# Reading a minibinder's interface with a YlxR domain

The target is a YlxR domain-containing protein from Candidatus Endolissoclinum faulkneri, and the binder is a 74-residue miniprotein. Every structure and verdict here comes from a model's prediction, not from an experiment.

Target sequence: MVRFVVGNDNFILPDIEERLPGRGLWIFADRETISCAVEKRLFTWAAKQPVKVDSKLIDIVESLLKRRCLDTLSLARRLSLTITDNIKVRHIMETGAPGLLLEAVESTECAKAHLRSIVGSRSVISCLTKADFIKIFGRQDVLYTFVKSTSPINCLANKLLRDATRLNGVCLKKV

Starting design: RPRITVLVVGPDGNLYEVEIENLDPEDDDPRDLLRRIQDNPDIRRRLLERLRNLPDDPSVYTVNGLRFTIRKLR

Backbone model:
């Protein structure tokens, strides 16, 4: 879910960090559901006052979630929690090590099928692009990343999974 | 007993009031209750299933020591 609050100028603000004051309105993290809330004027109803909704509200939510995902992945790289070599990713997953698999949108269906056959119960994130991986890893050949889990509850892999799940729901789906 | 009330728009596009009561007397942090809902796929899945087909108004159920009371508002 994504939280929204009323700002000081009566604009509806997405609150991705859940730190802004106010009662808030929680909306299922899906582009169609957020659009429906705008069309039905549910922000006005929930706020019990006139509010202003930016026409780009959902794109702003997507942008904020993507920025958060990339910041978390960048930190995981700096802490040496990421593996980007396709052969090494296969090997670590075969050992049963806990973690999160990231696939670039541009990866082939053949490569996806192979890695997914050995991923087991681990989650797979497929909403990031090759350009996103270039931005993080500085290499054009990164299509897969494994993020190691350091804890079952509180780790960068779990934070990334939570944010990426919401991002996948609000992304504009062209494919 | 810690209680929080949140406004939720479900996948059906309807507005709900969701009251969440922590039945564990040792946990007093209501913000932790919200995070437990967001981070637990089973809790969210059950909430979404209830929101798609509410048998009663209000609908009441318990999951993992939390009592949920769901009322449709719009």

The binder's first strand pairs with the target's backbone at Trp26 and Phe28. Its second strand lies by target Lys40, Leu42 and Trp45, and its Glu17 forms a salt bridge with target Arg23. Its helix passes target Trp26, Phe28 and Arg162. Each mutant is built on the current lead, initially this design, and compared with it.

## The first strand and its turn

Q: Is it correct that L7M/V8A/P11A is predicted to outperform the starting design?

A: Incorrect; it underperforms. In the binder's first strand, Met7 trades target Arg23 and Ala46 for Leu25, and Ala8 only grazes target Met1. Ala11 keeps target Phe28, but the Glu17 salt bridge disappears. Thinner packing may contribute, though no substitution is isolated.

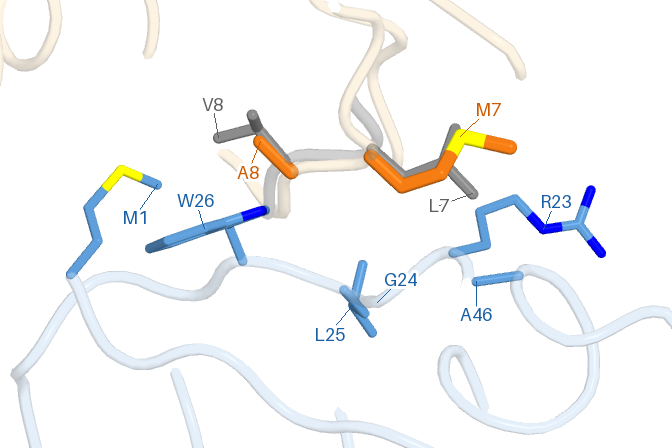
L7M and V8A near target Met1, Arg23, Leu25 and Ala46, with old side chains gray, new ones orange and target residues blue. Dashes in these pictures mark polar contacts in a single prediction; only those that persist from model to model count as bonds in the text.

Q: How would you characterise the predicted effect of D12P?

A: Neutral: binding is about unaltered. Binder Asp12, in the turn, only brushes target Lys40, and proline only brushes Cys36, so there is probably little to lose.

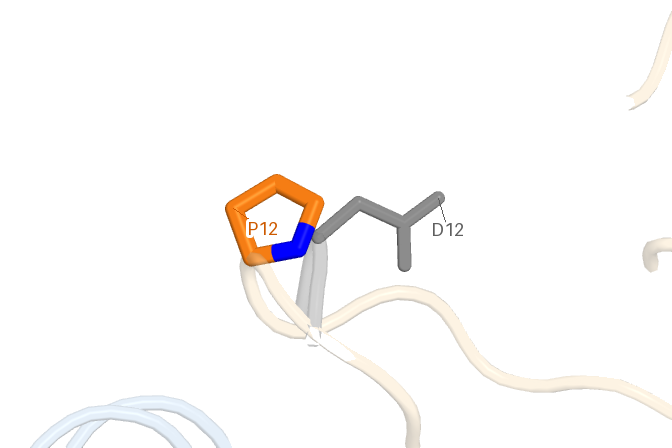
D12P, with no target residue close enough to draw.

Q: Frankly, is V9F bad news for predicted binding?

A: Yes, it suffers. Binder Val9 nestles among target Leu25, Ile27, Ala37 and Leu42. Phenylalanine sits against Thr33 and Cys36 instead, and its backbone pairing goes, as does binder Gly13's hydrogen bond to target Lys40. The ring seems too big for the pocket.

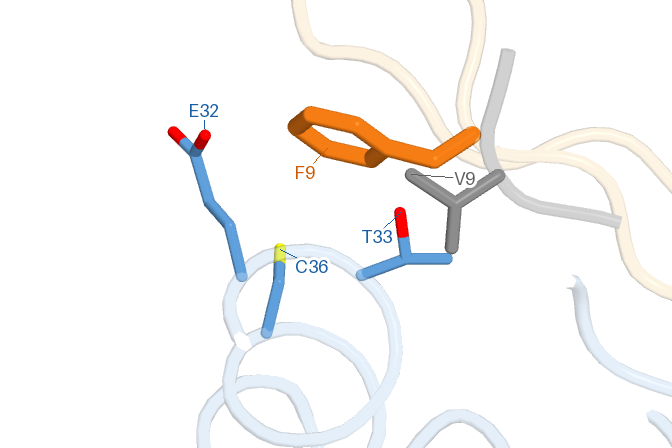
V9F near target Thr33 and Cys36, with the old binder laid onto the new pose.

Q: Is the predicted binding of V6D/V9Y/R74L stronger or weaker?

A: Weaker. Binder Asp6 gains a salt bridge to target Arg3 and hydrogen bonds to Gly24 and Trp26, while terminal Leu74 keeps target Trp45. But Tyr9 loses target Leu25, and the hydrogen bonds from binder Gly13 and Gln38 vanish. Crowding at position 9 may outweigh the polar gains.

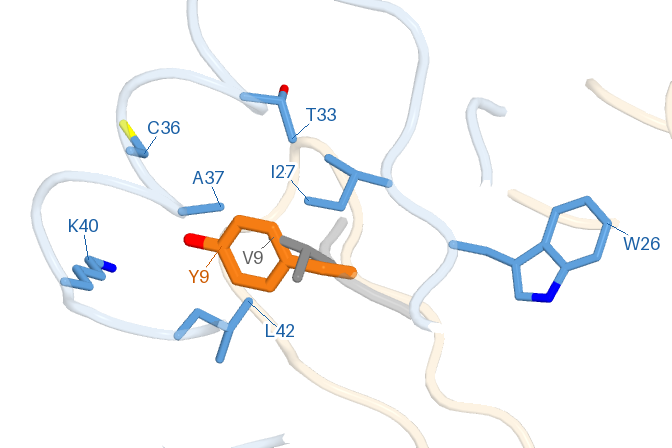
V9Y among target Ile27, Thr33, Ala37 and Leu42.

Q: What happens to modelled binding with L7V/G10L?

A: It probably deteriorates. Binder Val7, like Met7, leaves target Arg23 and Ala46 for Leu25, and the Glu17 salt bridge again goes. Leu10 adds only glancing contact. Leucine at position 7 may help hold target Arg23 in place.

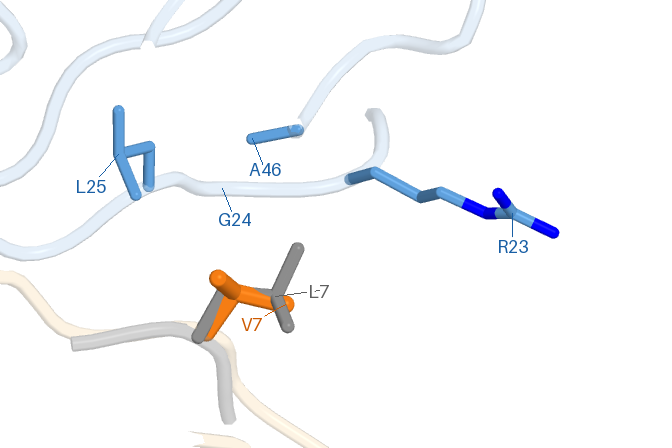
L7V near target Arg23, Leu25 and Ala46.

Q: True or false: V9Y/L73I is predicted to bind less well than the current lead?

A: True. Binder Ile73 retains target Trp45, but Tyr9 again leaves target Leu25 for Thr33, and Gly13's hydrogen bond breaks. The repetition casts suspicion on the ring.

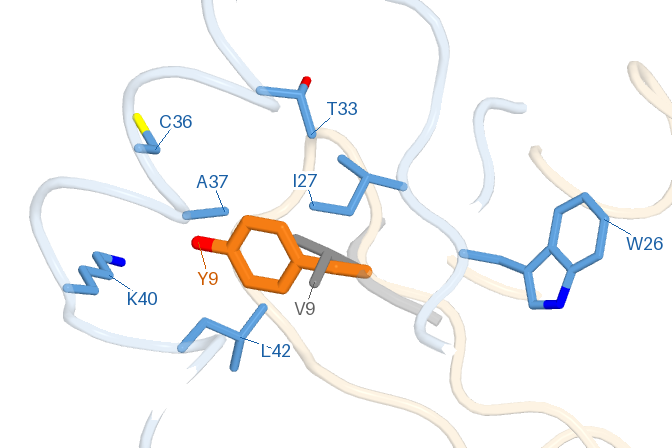
V9Y beside target Ile27, Thr33, Cys36 and Lys40.

## Around target Trp26 and Phe28

Q: Is it correct that G10A/Q38L is expected to outperform the current lead?

A: Correct, and it becomes the current lead. On the binder's helix, Gln38 hydrogen-bonds to target Glu18, whereas leucine rests against Trp26. Ala10 stays marginal, and binder Asn14 gains a hydrogen bond to target Lys40. Covering the tryptophan's greasy ring is a plausible cause, though either substitution could contribute.

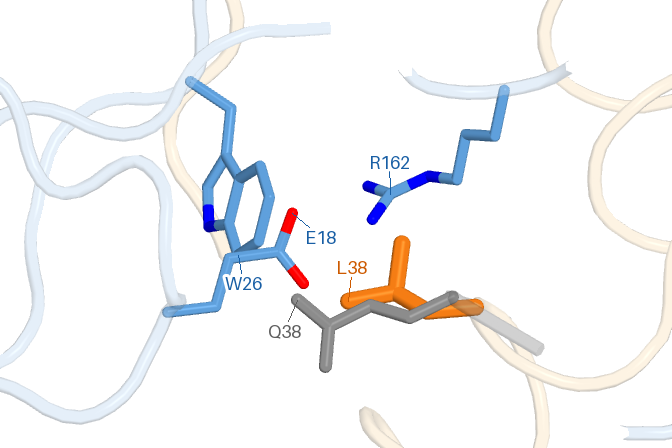
Q38L near target Glu18, Trp26 and Arg162, with the old binder laid onto the new pose.

Q: How would you characterise the computed effect of L7W/G13W?

A: Unfavourable. Binder Trp7 adds target Arg23 and Leu25, and Trp13 reaches Thr33 and Cys36. However, Asn14's hydrogen bond is lost, and binder Arg31 approaches the like-charged target Arg3. The bulk may cost more in fit than it adds in contact.

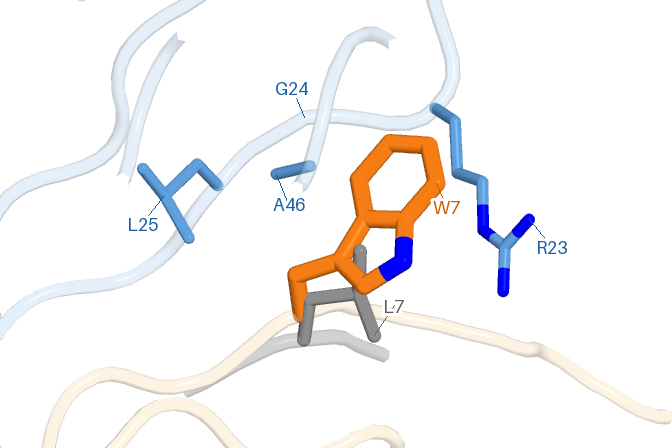
L7W near target Arg23, Leu25 and Ala46.

Q: Is P11N/R52A/L73G bad news for predicted binding?

A: Yes, it suffers. Binder Asn11 stays on target Phe28, but Ala52 on the helix no longer reaches that ring, and Gly73 nearly lets go of target Trp45. Uncovering these aromatic residues is a likely cost.

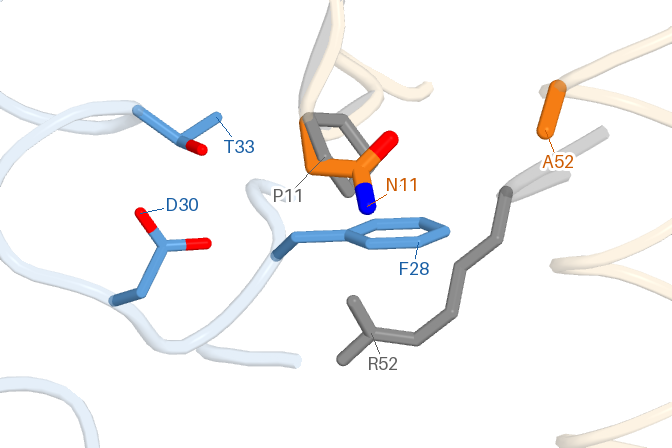
P11N and R52A near target Phe28, Asp30 and Thr33.

Q: Which word fits the modelled binding of A10K/P11L/R52L: stronger or weaker?

A: Weaker, by far. In the current lead, binder Ala10 skims target Phe28 and Thr33, while Pro11 and Arg52 lie against Phe28. The mutant cannot be placed reliably, so its contacts offer no explanation.

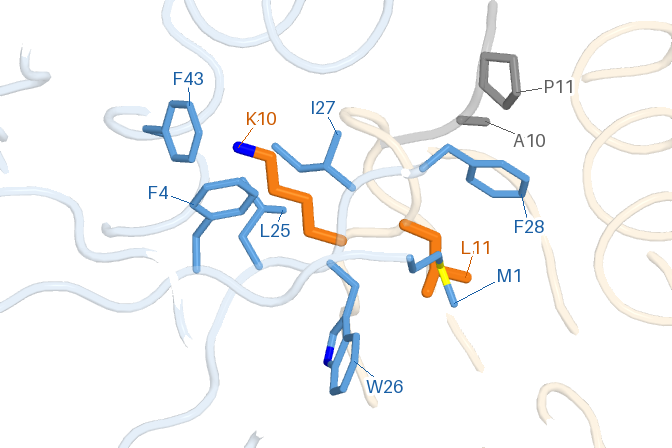
A10K and P11L laid onto the earlier pose, near target Met1, Trp26, Ile27 and Phe28.

Q: What happens to predicted binding with R44A?

A: It probably stays level. Arg44 on the binder's helix sits near target Arg162, and alanine removes that like-charge pairing without making lasting contact. Any repulsion is apparently mild.

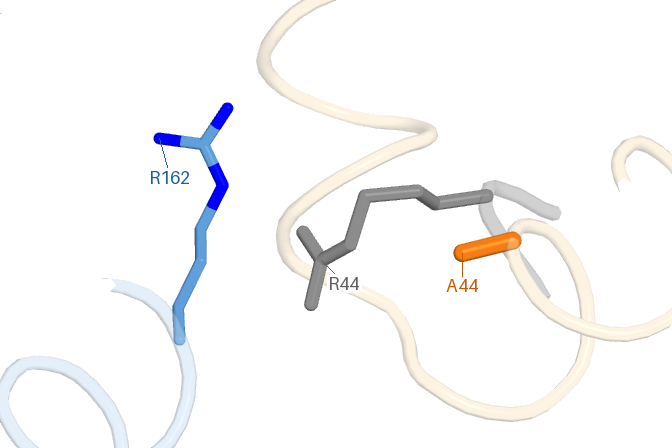
R44A near target Arg162.

## Around target Leu42

Q: True or false: L15T is expected to bind less well than the current lead?

A: True, far less well. Leu15, on the binder's second strand, spans target Leu42 and Trp45. Shorter, more polar threonine keeps only Leu42, and the binder docks differently, suggesting that the leucine anchors the pose.

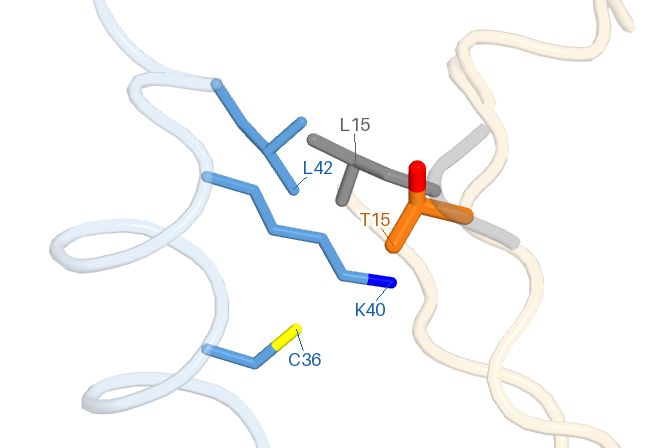
L15T near target Cys36, Lys40 and Leu42, with the old binder laid onto the new pose.

Q: Is it correct that R74K is predicted to outperform the current lead?

A: Incorrect; they are on par. Either long, positive side chain at the binder's C terminus lies against target Leu42 and Trp45.

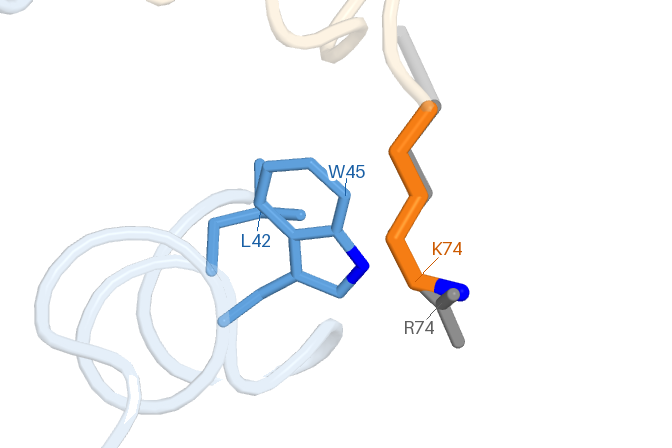
R74K beside target Leu42 and Trp45.

Q: How would you characterise the predicted effect of V9W?

A: Strongly unfavourable. Binder Trp9 keeps the strand pairing and hydrogen-bonds to target Thr33's backbone, but loses Leu25. Binder Gly13 and Asn14 both lose their bonds to target Lys40, as though the large ring displaces the turn.

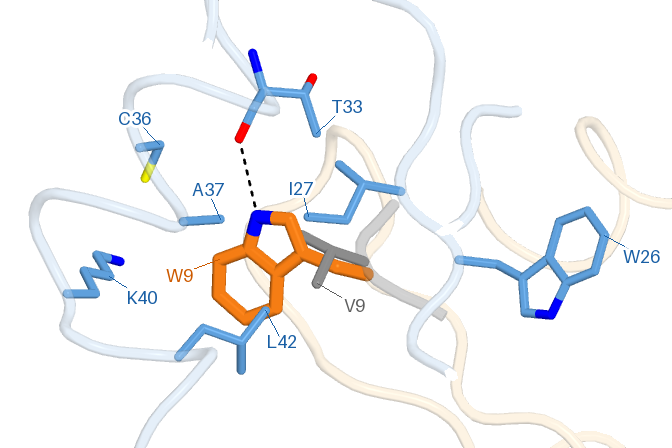
V9W among target Ile27, Thr33, Ala37, Lys40 and Leu42.

Q: Is V9T/L48I bad news for modelled binding?

A: Yes, it suffers. Binder Thr9 loses target Leu25 and Ala37, and Ile48 on the helix keeps target Phe28 but loses Met1. Threonine has valine's shape, yet its hydroxyl may suit a greasy pocket poorly. Either substitution could be responsible.

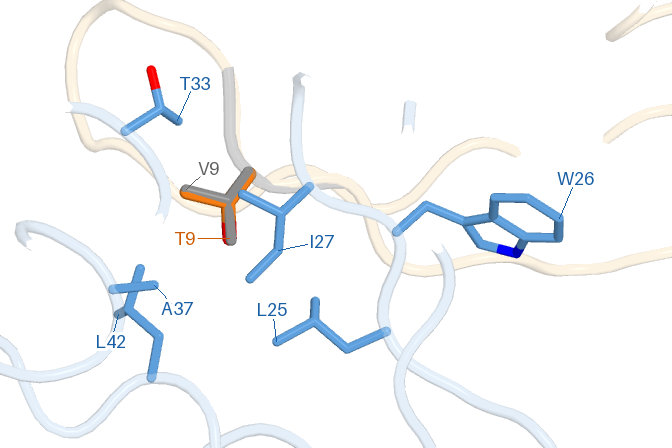
V9T among target Leu25, Ile27, Ala37 and Leu42.

## The helix and the flanking strands

Q: Is the computed binding of V6I/P41E/S59T stronger or weaker?

A: Stronger, making this the current lead. Binder Ile6 lies on target Trp26 as valine does, Glu41 just grazes target Arg162, and Thr59 in the third strand makes no lasting contact. The contacts do not explain the gain, though replacing proline might steady the helix.

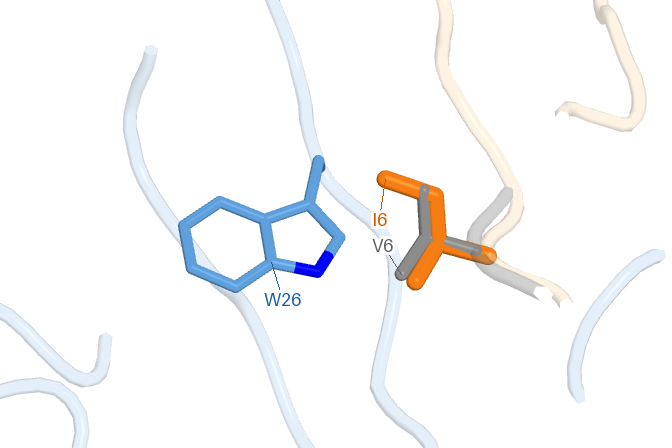
V6I against target Trp26.

Q: What happens to predicted binding with R44L?

A: It probably improves, and the substitution is kept. Binder Arg44 only brushes target Arg162, whereas leucine settles onto Met1 and Phe28. Binder Glu41 now engages target Met1 and binder Arg45 meets Phe28, while Leu48, Leu51 and Arg52 give up contacts there. Since alanine was neutral in an earlier lead, hydrophobic packing is a likelier cause than charge removal.

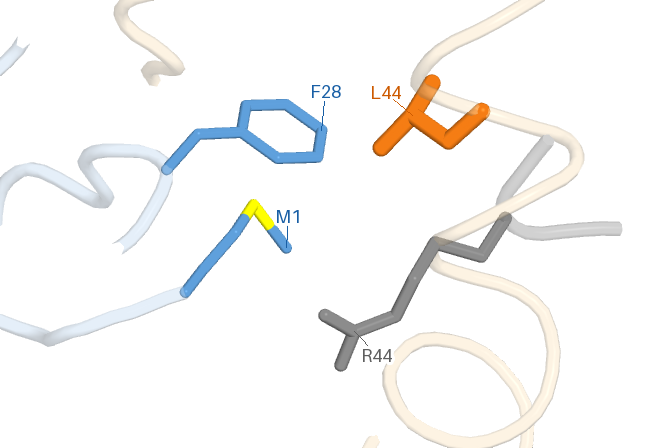
R44L near target Met1 and Phe28, with the old binder laid onto the new pose.

Q: True or false: L15Y is predicted to bind less well than the current lead?

A: True, and by a wide margin. Binder Tyr15 retains target Leu42 and Trp45 and adds Ala46, so the contacts leave the drop unexplained. Together with threonine's result, it suggests that the site needs leucine's size and nonpolar character.

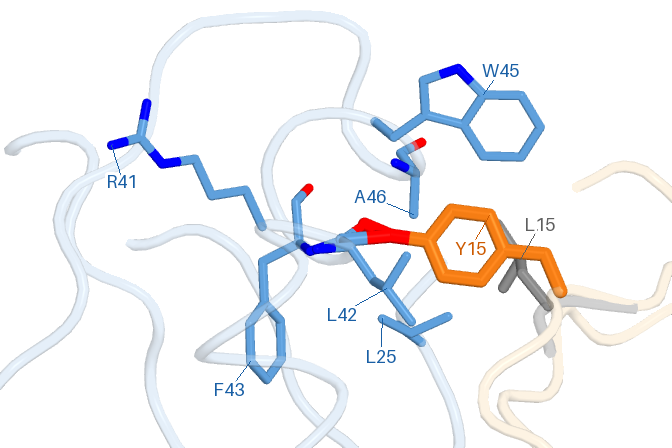
L15Y beside target Leu42, Trp45 and Ala46.

## What the target wants

The best design carries V6I/G10A/Q38L/P41E/R44L/S59T. It is predicted to bind far better than the starting design, with a confidently modelled interface.

Final design: RPRITILVVAPDGNLYEVEIENLDPEDDDPRDLLRRILDNEDILRRLLERLRNLPDDPTVYTVNGLRFTIRKLR

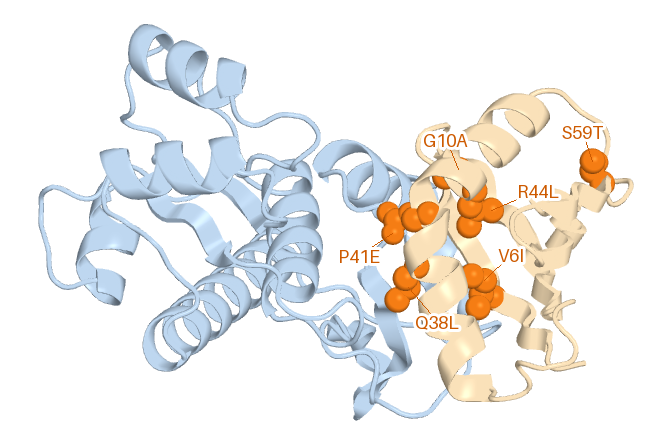
The final complex, target pale blue and binder pale orange, with side chains that differ from the start as orange spheres.

The predictions favor a binder strand paired with target Trp26 and Phe28, with compact, nonpolar Val9 in the pocket between target Leu25, Ile27, Ala37 and Leu42. They favor leucine at binder position 15, across target Leu42 and Trp45. With less certainty, they also favor keeping binder Leu7, the Glu17 salt bridge to target Arg23 and Gly13's hydrogen bond to target Lys40.

On the binder's helix, they favor leucine at 44 against target Met1 and Phe28, and probably at 38 against target Trp26. Binder position 12 tolerates proline, and 74 tolerates lysine. They argue against aromatic rings at 9, threonine or tyrosine at 15, and, more tentatively, trimming side chains that cover target Phe28 and Trp45.